Fitting a nanobody to an ImmA/IrrE metallo-endopeptidase

Let's begin with a histidine. It sits on a helix of our target, an ImmA/IrrE family metallo-endopeptidase from an Actinomycetota bacterium, and both the loops and the framework of our binder, a nanobody, gather around it. Every structure here is a computer prediction, and every outcome is computed from the predicted interface rather than measured.

Here is the target: MTHISELIAEARHGARHFARCSTEQALVYSCERVASRHVPLRELTKRDVESIVEDICMVEDIDIPFIQFGGRTGRCTAWADRTTHTIGFMRRNPTLDDVIHEISHLVSRGDGHDDLFRSTLVRLGRRHAGVEWASLMHHLFVGVGLDQSDW

And here is the starting nanobody: QVQLQESGGGLVQAGSSLRLACAATGSDVRILSVGWYRQAPGKQRGMVAIILPEFRAFYADSVKGRFTISRDNAKNTVYLQMNSLKPEDTATYYCHADIAKTSTTPGNSKWYWGQGTQVTVSS

Computed backbone of the complex, before any changes:
């Protein structure tokens, strides 16, 4: 299935897997899953994560956060904590999109998945993951009704 | 200033063809990614076709087999070839593109909407 309408439908349907999330948050997660299935991003070693986070922080002019691997159970595969300036990953080898997602919370200075977070995610994704992944993310956000930027 | 300019719209009979173009204006700019969207009066803007940087194209079900998106990097232009037009294709067509300045680092790009071009298909 290769049509954009089918990808958008997949993203809308997949949002149901995040029943404890707000609609906005569930759609963001679902769009990421669809985009990463069609434009796979590499798994990263701990050293890769540290290097990429440092590069992002240098470009964005923010302090390098503490990075945690493991130590959290439940349904959270990754997290960001702005009060401790920390990002964390359940897996020892997170994917590049997971890393970009969590650092986007620190760069956008917010805990939500609002317009500022989404634009930050696409911008950092373009720079650090590639234009193809970031373009697909953007079009999926538009397609599911999240990016209603003024005309 | 960077702008997108659509052209090629018009009034045509059902079954006809049109070719829309979307050109980025401005010095030292490059289109990284683009999509065509359309909006009929009283309707929400709907996705028609997108083309990713690796020339992978995706189409809405309603236009598959009839529309073809393409790009000419030398002209910094993206095209939508629309064949076998139907009255339900009547809409304002907008291009939406990720545009980078060639004089900056590759990560410094921005998404733009064109002003739109009208396509009207009479029965």
């Amino acid at each position: 299935m290769t049509h954009i309408s089918e990808l958008i439908a997949e993203a809308r349907h997949g949002a149901r897997h995040f029943a404890r999330c707000s609609t906005e948050q569930a759609l963001v997660y679902s769009c990421e899953r669809v985009a990463s299935r069609h434009v796979p991003l590499r798994e990263l070693t701990k050293r890769d994560v540290e290097s990429i986070v440092e590069d992002i922080c240098m470009v964005e002019d923010i302090d390098i956060p503490f990075i945690q691997f493991g130590g959290r159970t439940g349904r959270c595969t990754a997290w960001a904590d702005r009060t401790t300036h920390t990002i964390g990953f359940m897996r020892r080898n997170p994917t590049l999109d997971d890393v970009i997602h969590e650092i986007s919370h620190l760069v956008s200075r917010g805990d939500g998945h609002d317009d500022l977070f989404r634009s930050t995610l696409v911008r950092l994704g373009r720079r650090h993951a590639g234009v193809e992944w970031a373009s697909l993310m953007h079009h999926l956000f538009v397609g599911v009704g999240l990016d209603q930027s003024d005309w | 200033q960077v702008q997108l300019q659509e052209s090629g719209g018009g009034l045509v009979q059902a079954g006809s063809s049109l070719r829309l173009a979307c050109a980025a204006t401005g010095s030292d700019v490059r289109i990284l990614s683009v999509g065509w969207y359309r909006q009929a009066p009283g309707k929400q803007r709907g996705m028609v076709a997108i083309i990713l940087p690796e020339f992978r194209a995706f189409y809405a079900d309603s236009v598959k087999g009839r529309f073809t998106i393409s790009r000419d990097n030398a002209k910094n232009t993206v095209y939508l070839q629309m064949n076998s037009l139907k009255p339900e294709d009547t809409a304002t067509y907008y291009c939406h593109a990720d545009i980078a300045k060639t004089s900056t680092t590759p990560g410094n790009s921005k998404w733009y909407w064109g002003q739109g071009t009208q396509v009207t298909v009479s029965s």

We number each chain sequentially, without an antibody scheme. Our histidine is target H139, which hydrogen-bonds to binder Y37 and lies against binder M47, I50 and W111. The nanobody's CDR2 loop spans target I4 and E132, while CDR3 reaches target R126 and R127. Each mutant is made from the best design so far, which I'll call the parent sequence, and is compared with it.

Where V34I and D98T are made together, predicted affinity slips, and the mutant has no reliable docked structure. In the parent sequence, V34 in CDR1 grazes target H139, while D98 in CDR3 forms a salt bridge with target R126. Threonine cannot supply that charge, and isoleucine adds bulk, so either mutation could be responsible. We keep neither.

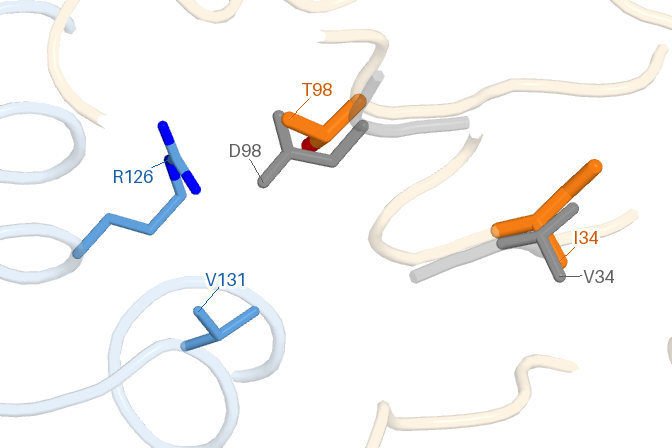
D98T and V34I are shown with target R126 and V131, with old side chains in gray, new ones in orange and target residues in blue. Throughout, dashed lines are the polar contacts of just the one model drawn; the text goes by what most predictions agree on, which may be fewer bonds.

The double change V34A and A57T is predicted to help binding. Alanine at 34 grazes target H139 much as valine does, and position 57 in CDR2 goes from no steady contact to brushing target T2. Elsewhere, binder P106 settles against target R126. These modest shifts don't tell us which mutation matters, but both go into the parent sequence.

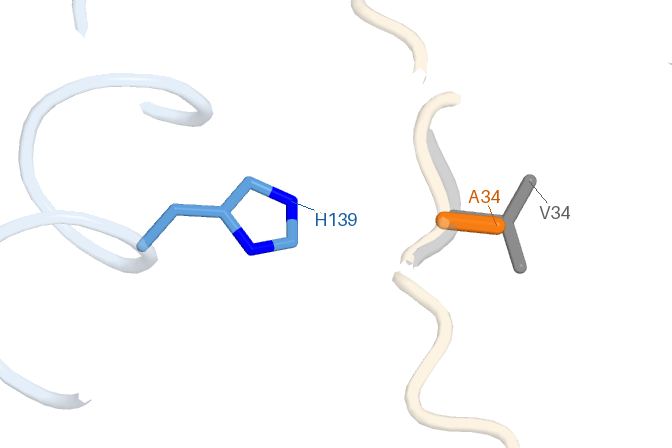
V34A is shown beside target H139.

The W111R mutant looks, in the prediction, like a far worse binder than the parent sequence. The tryptophan, in CDR3, lies across target S135, H138 and H139, and with arginine no convincing complex forms. Presumably a flexible, charged chain cannot stand in for a broad ring on this stretch of helix. W111 stays.

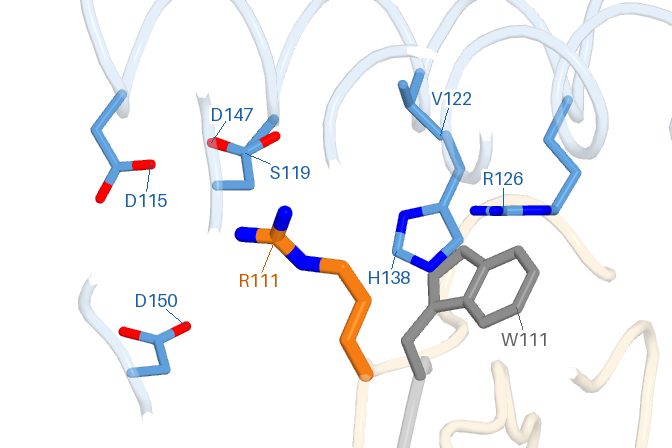
W111R is shown among target residues including V122, R126 and H138.

The model suggests that F58H leaves affinity for the target far lower than before. F58, in CDR2, rests on target T2, I4 and L7, a mostly greasy patch, and the mutant cannot be placed with any certainty. Histidine keeps a ring, but a smaller and more polar one, which probably suits those neighbors poorly.

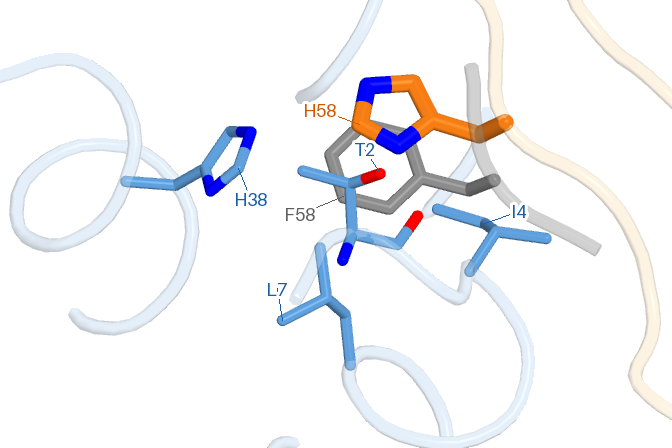
F58H is shown with target T2, I4, L7 and H38.

Where we make L52R and Y59L, both in CDR2, computed affinity falls steeply, and no dependable binding mode remains. Binder L52 normally nestles against target E132, S135 and L136, while Y59 makes a backbone-to-backbone hydrogen bond with target I4. Leucine could in principle keep that bond, so I suspect the long, charged arginine, though the pair doesn't isolate it. Both are dropped.

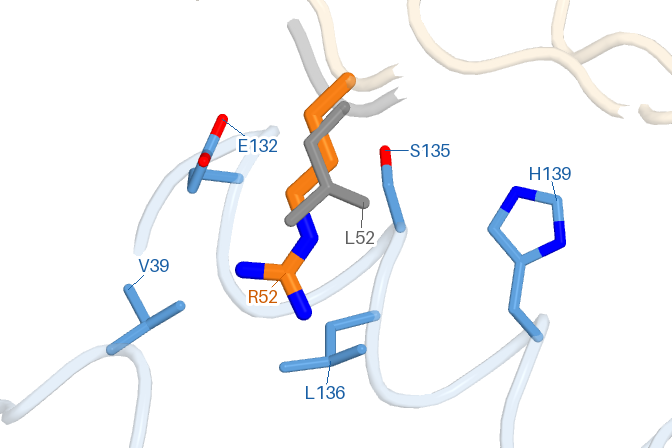
L52R is laid onto the parent's pose, near target E132, S135 and L136.

The combined change G107S and W111H, in CDR3, is expected to hurt binding badly. In the parent sequence, G107 only skims target R123, R126 and R127, whereas W111 covers target S135, H138 and H139. The mutant gives no trustworthy complex. Shrinking the large ring is a plausible cause, but losing glycine's flexibility could contribute too.

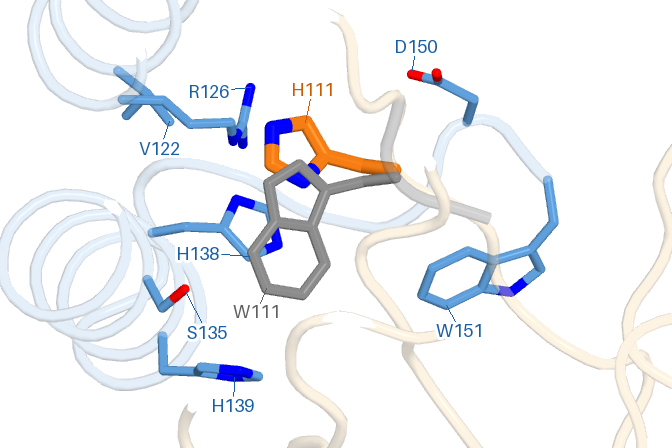
W111H is shown among target residues including S135, H138 and H139.

The modelled G35T mutant looks like a much poorer binder than the parent sequence. G35, in CDR1, is just within reach of target H139, and with threonine there the nanobody finds no settled position. Glycine has no side chain, so my inference is that there is too little room for a branched one.

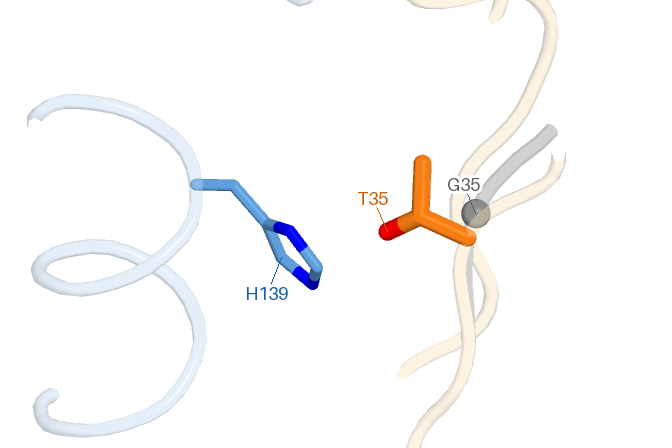
G35T is shown next to target H139.

The model suggests that W111Y leaves affinity lower than before. Tyrosine keeps the packing against target H138 but gives up S135 and H139. Around it, binder S33 switches its hydrogen bond from target H139 to S135, binder H96 gains packing on H138, and binder S109 loses packing on R126. The penalty is milder than with arginine, which suggests that tyrosine replaces part of tryptophan's surface. We keep the tryptophan.

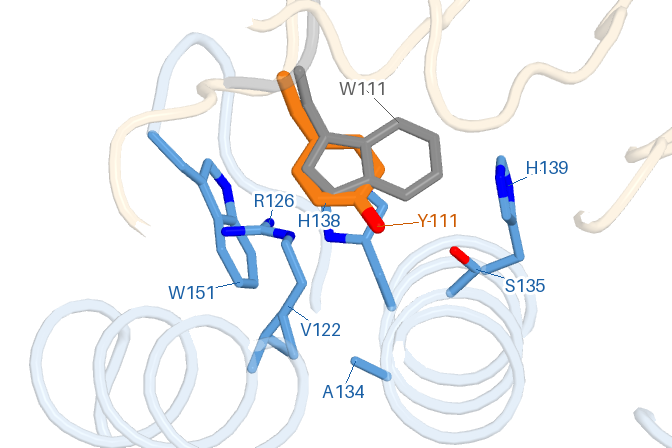
W111Y is shown with target residues including R126, S135, H138 and H139.

Where F58N is made, predicted affinity drops sharply. Phenylalanine's contacts with target T2, I4 and L7 give way to a complex too uncertain to interpret. Asparagine, like histidine, is smaller and more polar, so both results point to a need for a sizable hydrophobic face here.

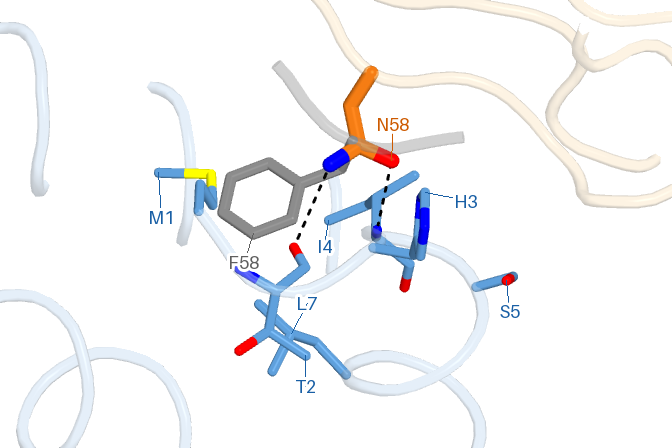
F58N is shown with the target's first residues, including T2, I4 and L7.

Changing S33L and R56S together is predicted to hurt binding severely. In the parent sequence, S33 in CDR1 hydrogen-bonds to target H139, and R56 in CDR2 to the backbone of target H38. The mutant has no reliable placement. Leucine cannot make the first bond and serine is probably too short for the second, but we can't divide the blame.

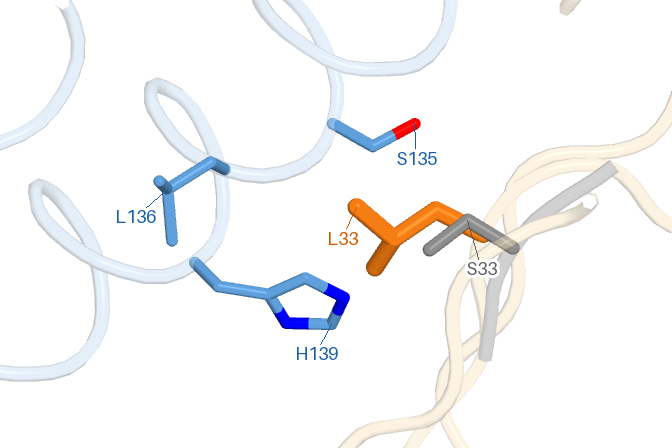
S33L is laid onto the parent's pose, beside target S135, L136 and H139.

The E54R mutant is predicted to be neither a better nor a worse binder than the parent sequence. E54, in CDR2, presses against target E132, putting like charges together. You might expect arginine to make a salt bridge, but it finds no steady partner. Meanwhile binder K64 gains contact with target M1, and binder P106 loses target R126. Perhaps relieved repulsion and lost packing cancel. We don't carry it forward.

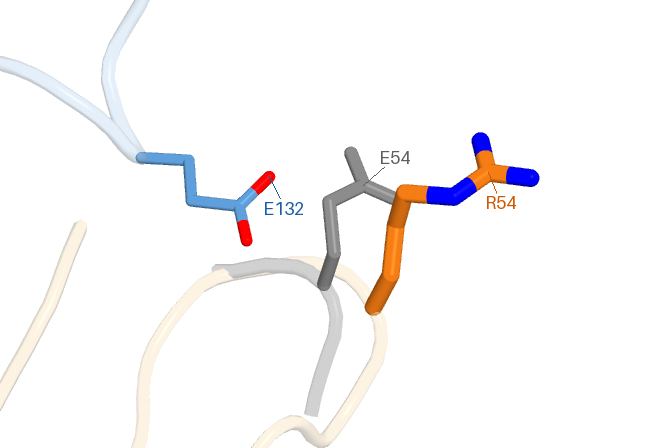
E54R is shown with target E132.

The model suggests that F58Y leaves affinity about where it was. Tyrosine loses the contact with target T2 but still sits on I4 and L7. Set beside histidine and asparagine, this implies that the six-membered ring is what counts, and that an added hydroxyl is tolerated. The parent sequence keeps F58.

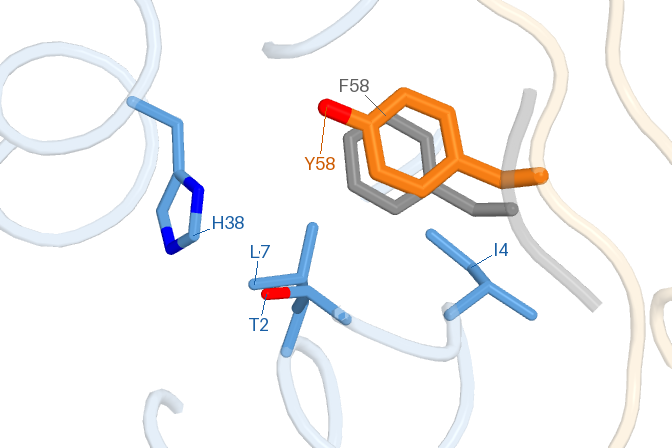
F58Y is shown with target T2, I4, L7 and H38.

Where G107W is made, predicted affinity climbs a long way. In place of glycine's glancing contacts, this CDR3 tryptophan lies against target R126 and R127, and its backbone hydrogen-bonds to R126. Binder P106 and S109 give up their packing on R126, while binder D61 gains some on target S5. Arginine offers a long carbon stem and a flat, positive tip, both good partners for an aromatic ring, which likely explains the gain. This mutant becomes the parent sequence.

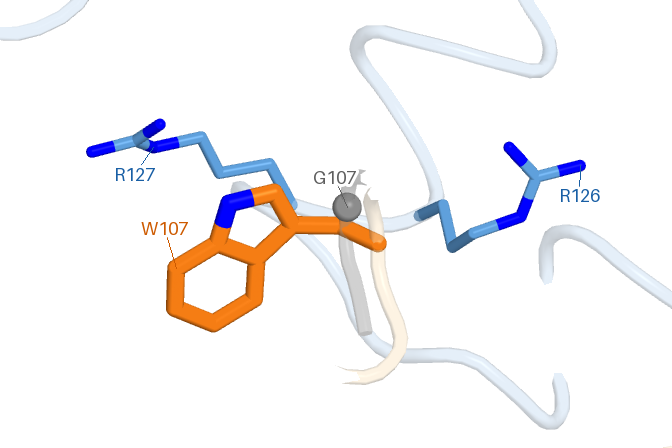
G107W is shown with target R126 and R127.

The E54S change helps binding in the model. Binder position 54 keeps its backbone hydrogen bond to target E132, sheds the like charge and the packing, and adds a hydrogen bond through the serine hydroxyl. Arginine also removes the negative charge, without benefit in the earlier parent, so the advantage probably lies in a short donor that actually engages E132. S54 joins the parent sequence.

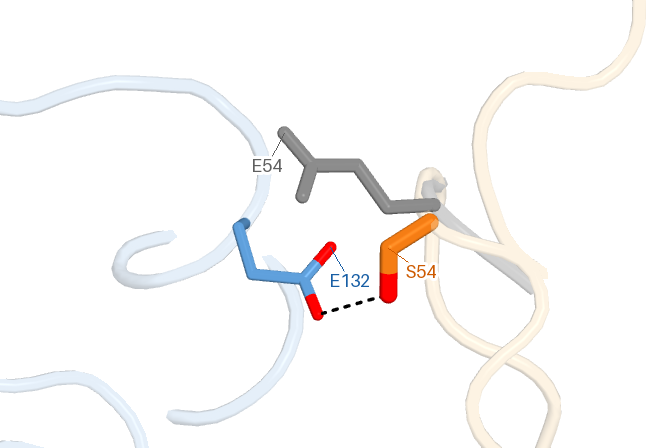
E54S is shown beside target E132.

The mutant carrying S33R and A34V looks, as computed, like a far weaker binder than the parent sequence. In the parent's CDR1, S33 hydrogen-bonds to target H139 and A34 lightly touches it; the mutant yields no credible complex. The starting design docks with valine at 34, so the bulky arginine is the likelier culprit, although it isn't tested alone. Neither mutation is kept.

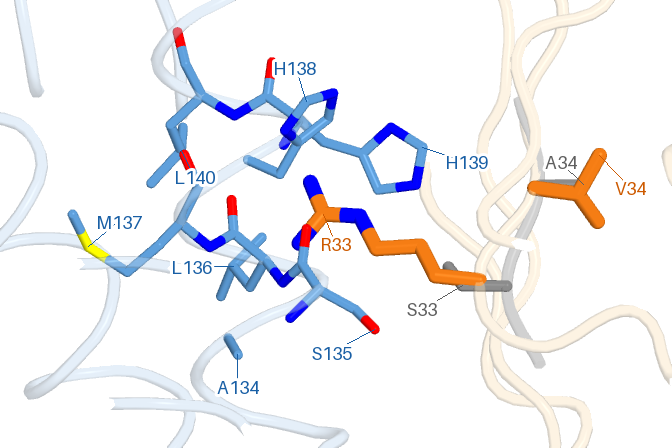
S33R and A34V are laid onto the parent's pose, along target A134 to L140.

The model suggests that P53R leaves affinity much lower than before. This CDR2 proline fits against target V131, E132 and S135, while arginine retains only V131. Neighboring binder L52 also loses target L136, although binder Y37 gains packing on H139. Proline's compact, rigid ring probably both fits the helix and holds the loop in shape.

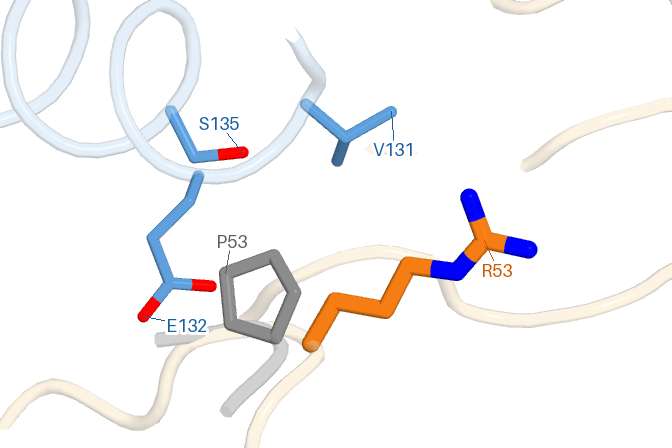
P53R is shown with target V131, E132 and S135.

Where I50Q is made, modelled affinity plunges. I50, in CDR2, bridges target I4 and H139, and with glutamine we get no well-defined docking. The two side chains are similar in size, so the likely problem is putting a polar amide into a sheltered, largely nonpolar spot.

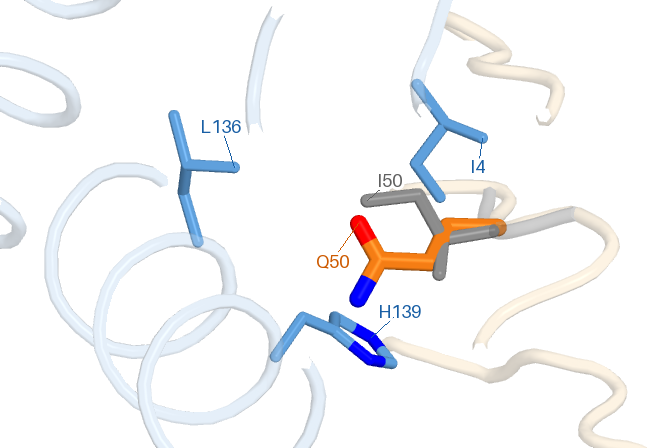
I50Q is laid onto the parent's pose, with target I4, L136 and H139.

The I50L change is predicted to be roughly neutral for binding. Leucine keeps contact with target H139 but loses I4, and binder S33 gains a hydrogen bond to target S135. Taken with glutamine, this suggests that hydrophobic character matters more here than exact branching. I50 stays.

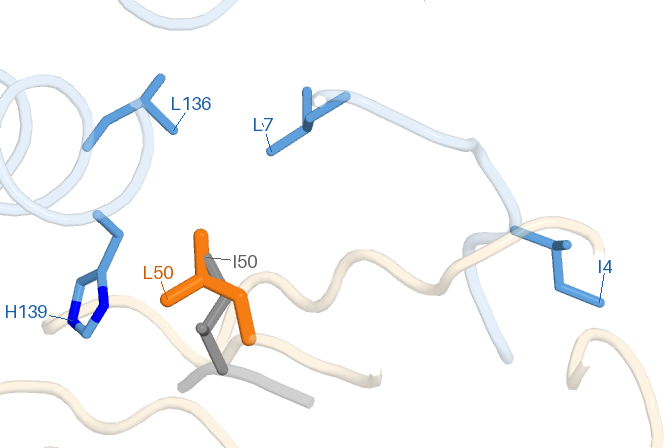
I50L is shown with target I4, L7, L136 and H139.

So the best design overall carries V34A, E54S, A57T and G107W. It is predicted to bind far better than the start, and its interface is modelled with confidence.

Here is its sequence: QVQLQESGGGLVQAGSSLRLACAATGSDVRILSAGWYRQAPGKQRGMVAIILPSFRTFYADSVKGRFTISRDNAKNTVYLQMNSLKPEDTATYYCHADIAKTSTTPWNSKWYWGQGTQVTVSS

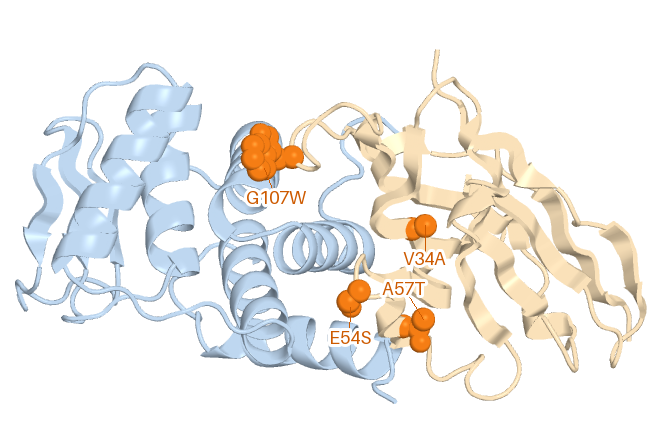
The whole final complex is shown with the target in pale blue, the binder in pale orange and the side chains that differ from the start as orange spheres.

What does this target want from a binder? The predictions favor broad aromatic side chains: binder W111 across target S135, H138 and H139, binder W107 against target R126 and R127, and phenylalanine or tyrosine at binder position 58 over target I4 and L7. They favor isoleucine or leucine at binder position 50 beside target H139, with binder L52 and P53 fitted to the helix around target E132.

Among polar contacts, they favor a short, neutral donor at binder position 54, facing target E132. The best design also keeps the salt bridges from binder R56 to target E132 and from binder D98 to target R126, although neither is tested alone.

They argue against arginine at binder positions 53 and 111, smaller polar residues at 58, and glutamine at 50. And near target H139, where we began, they favor keeping binder positions 33 to 35 small, as serine, alanine and glycine, with the most direct evidence for the glycine.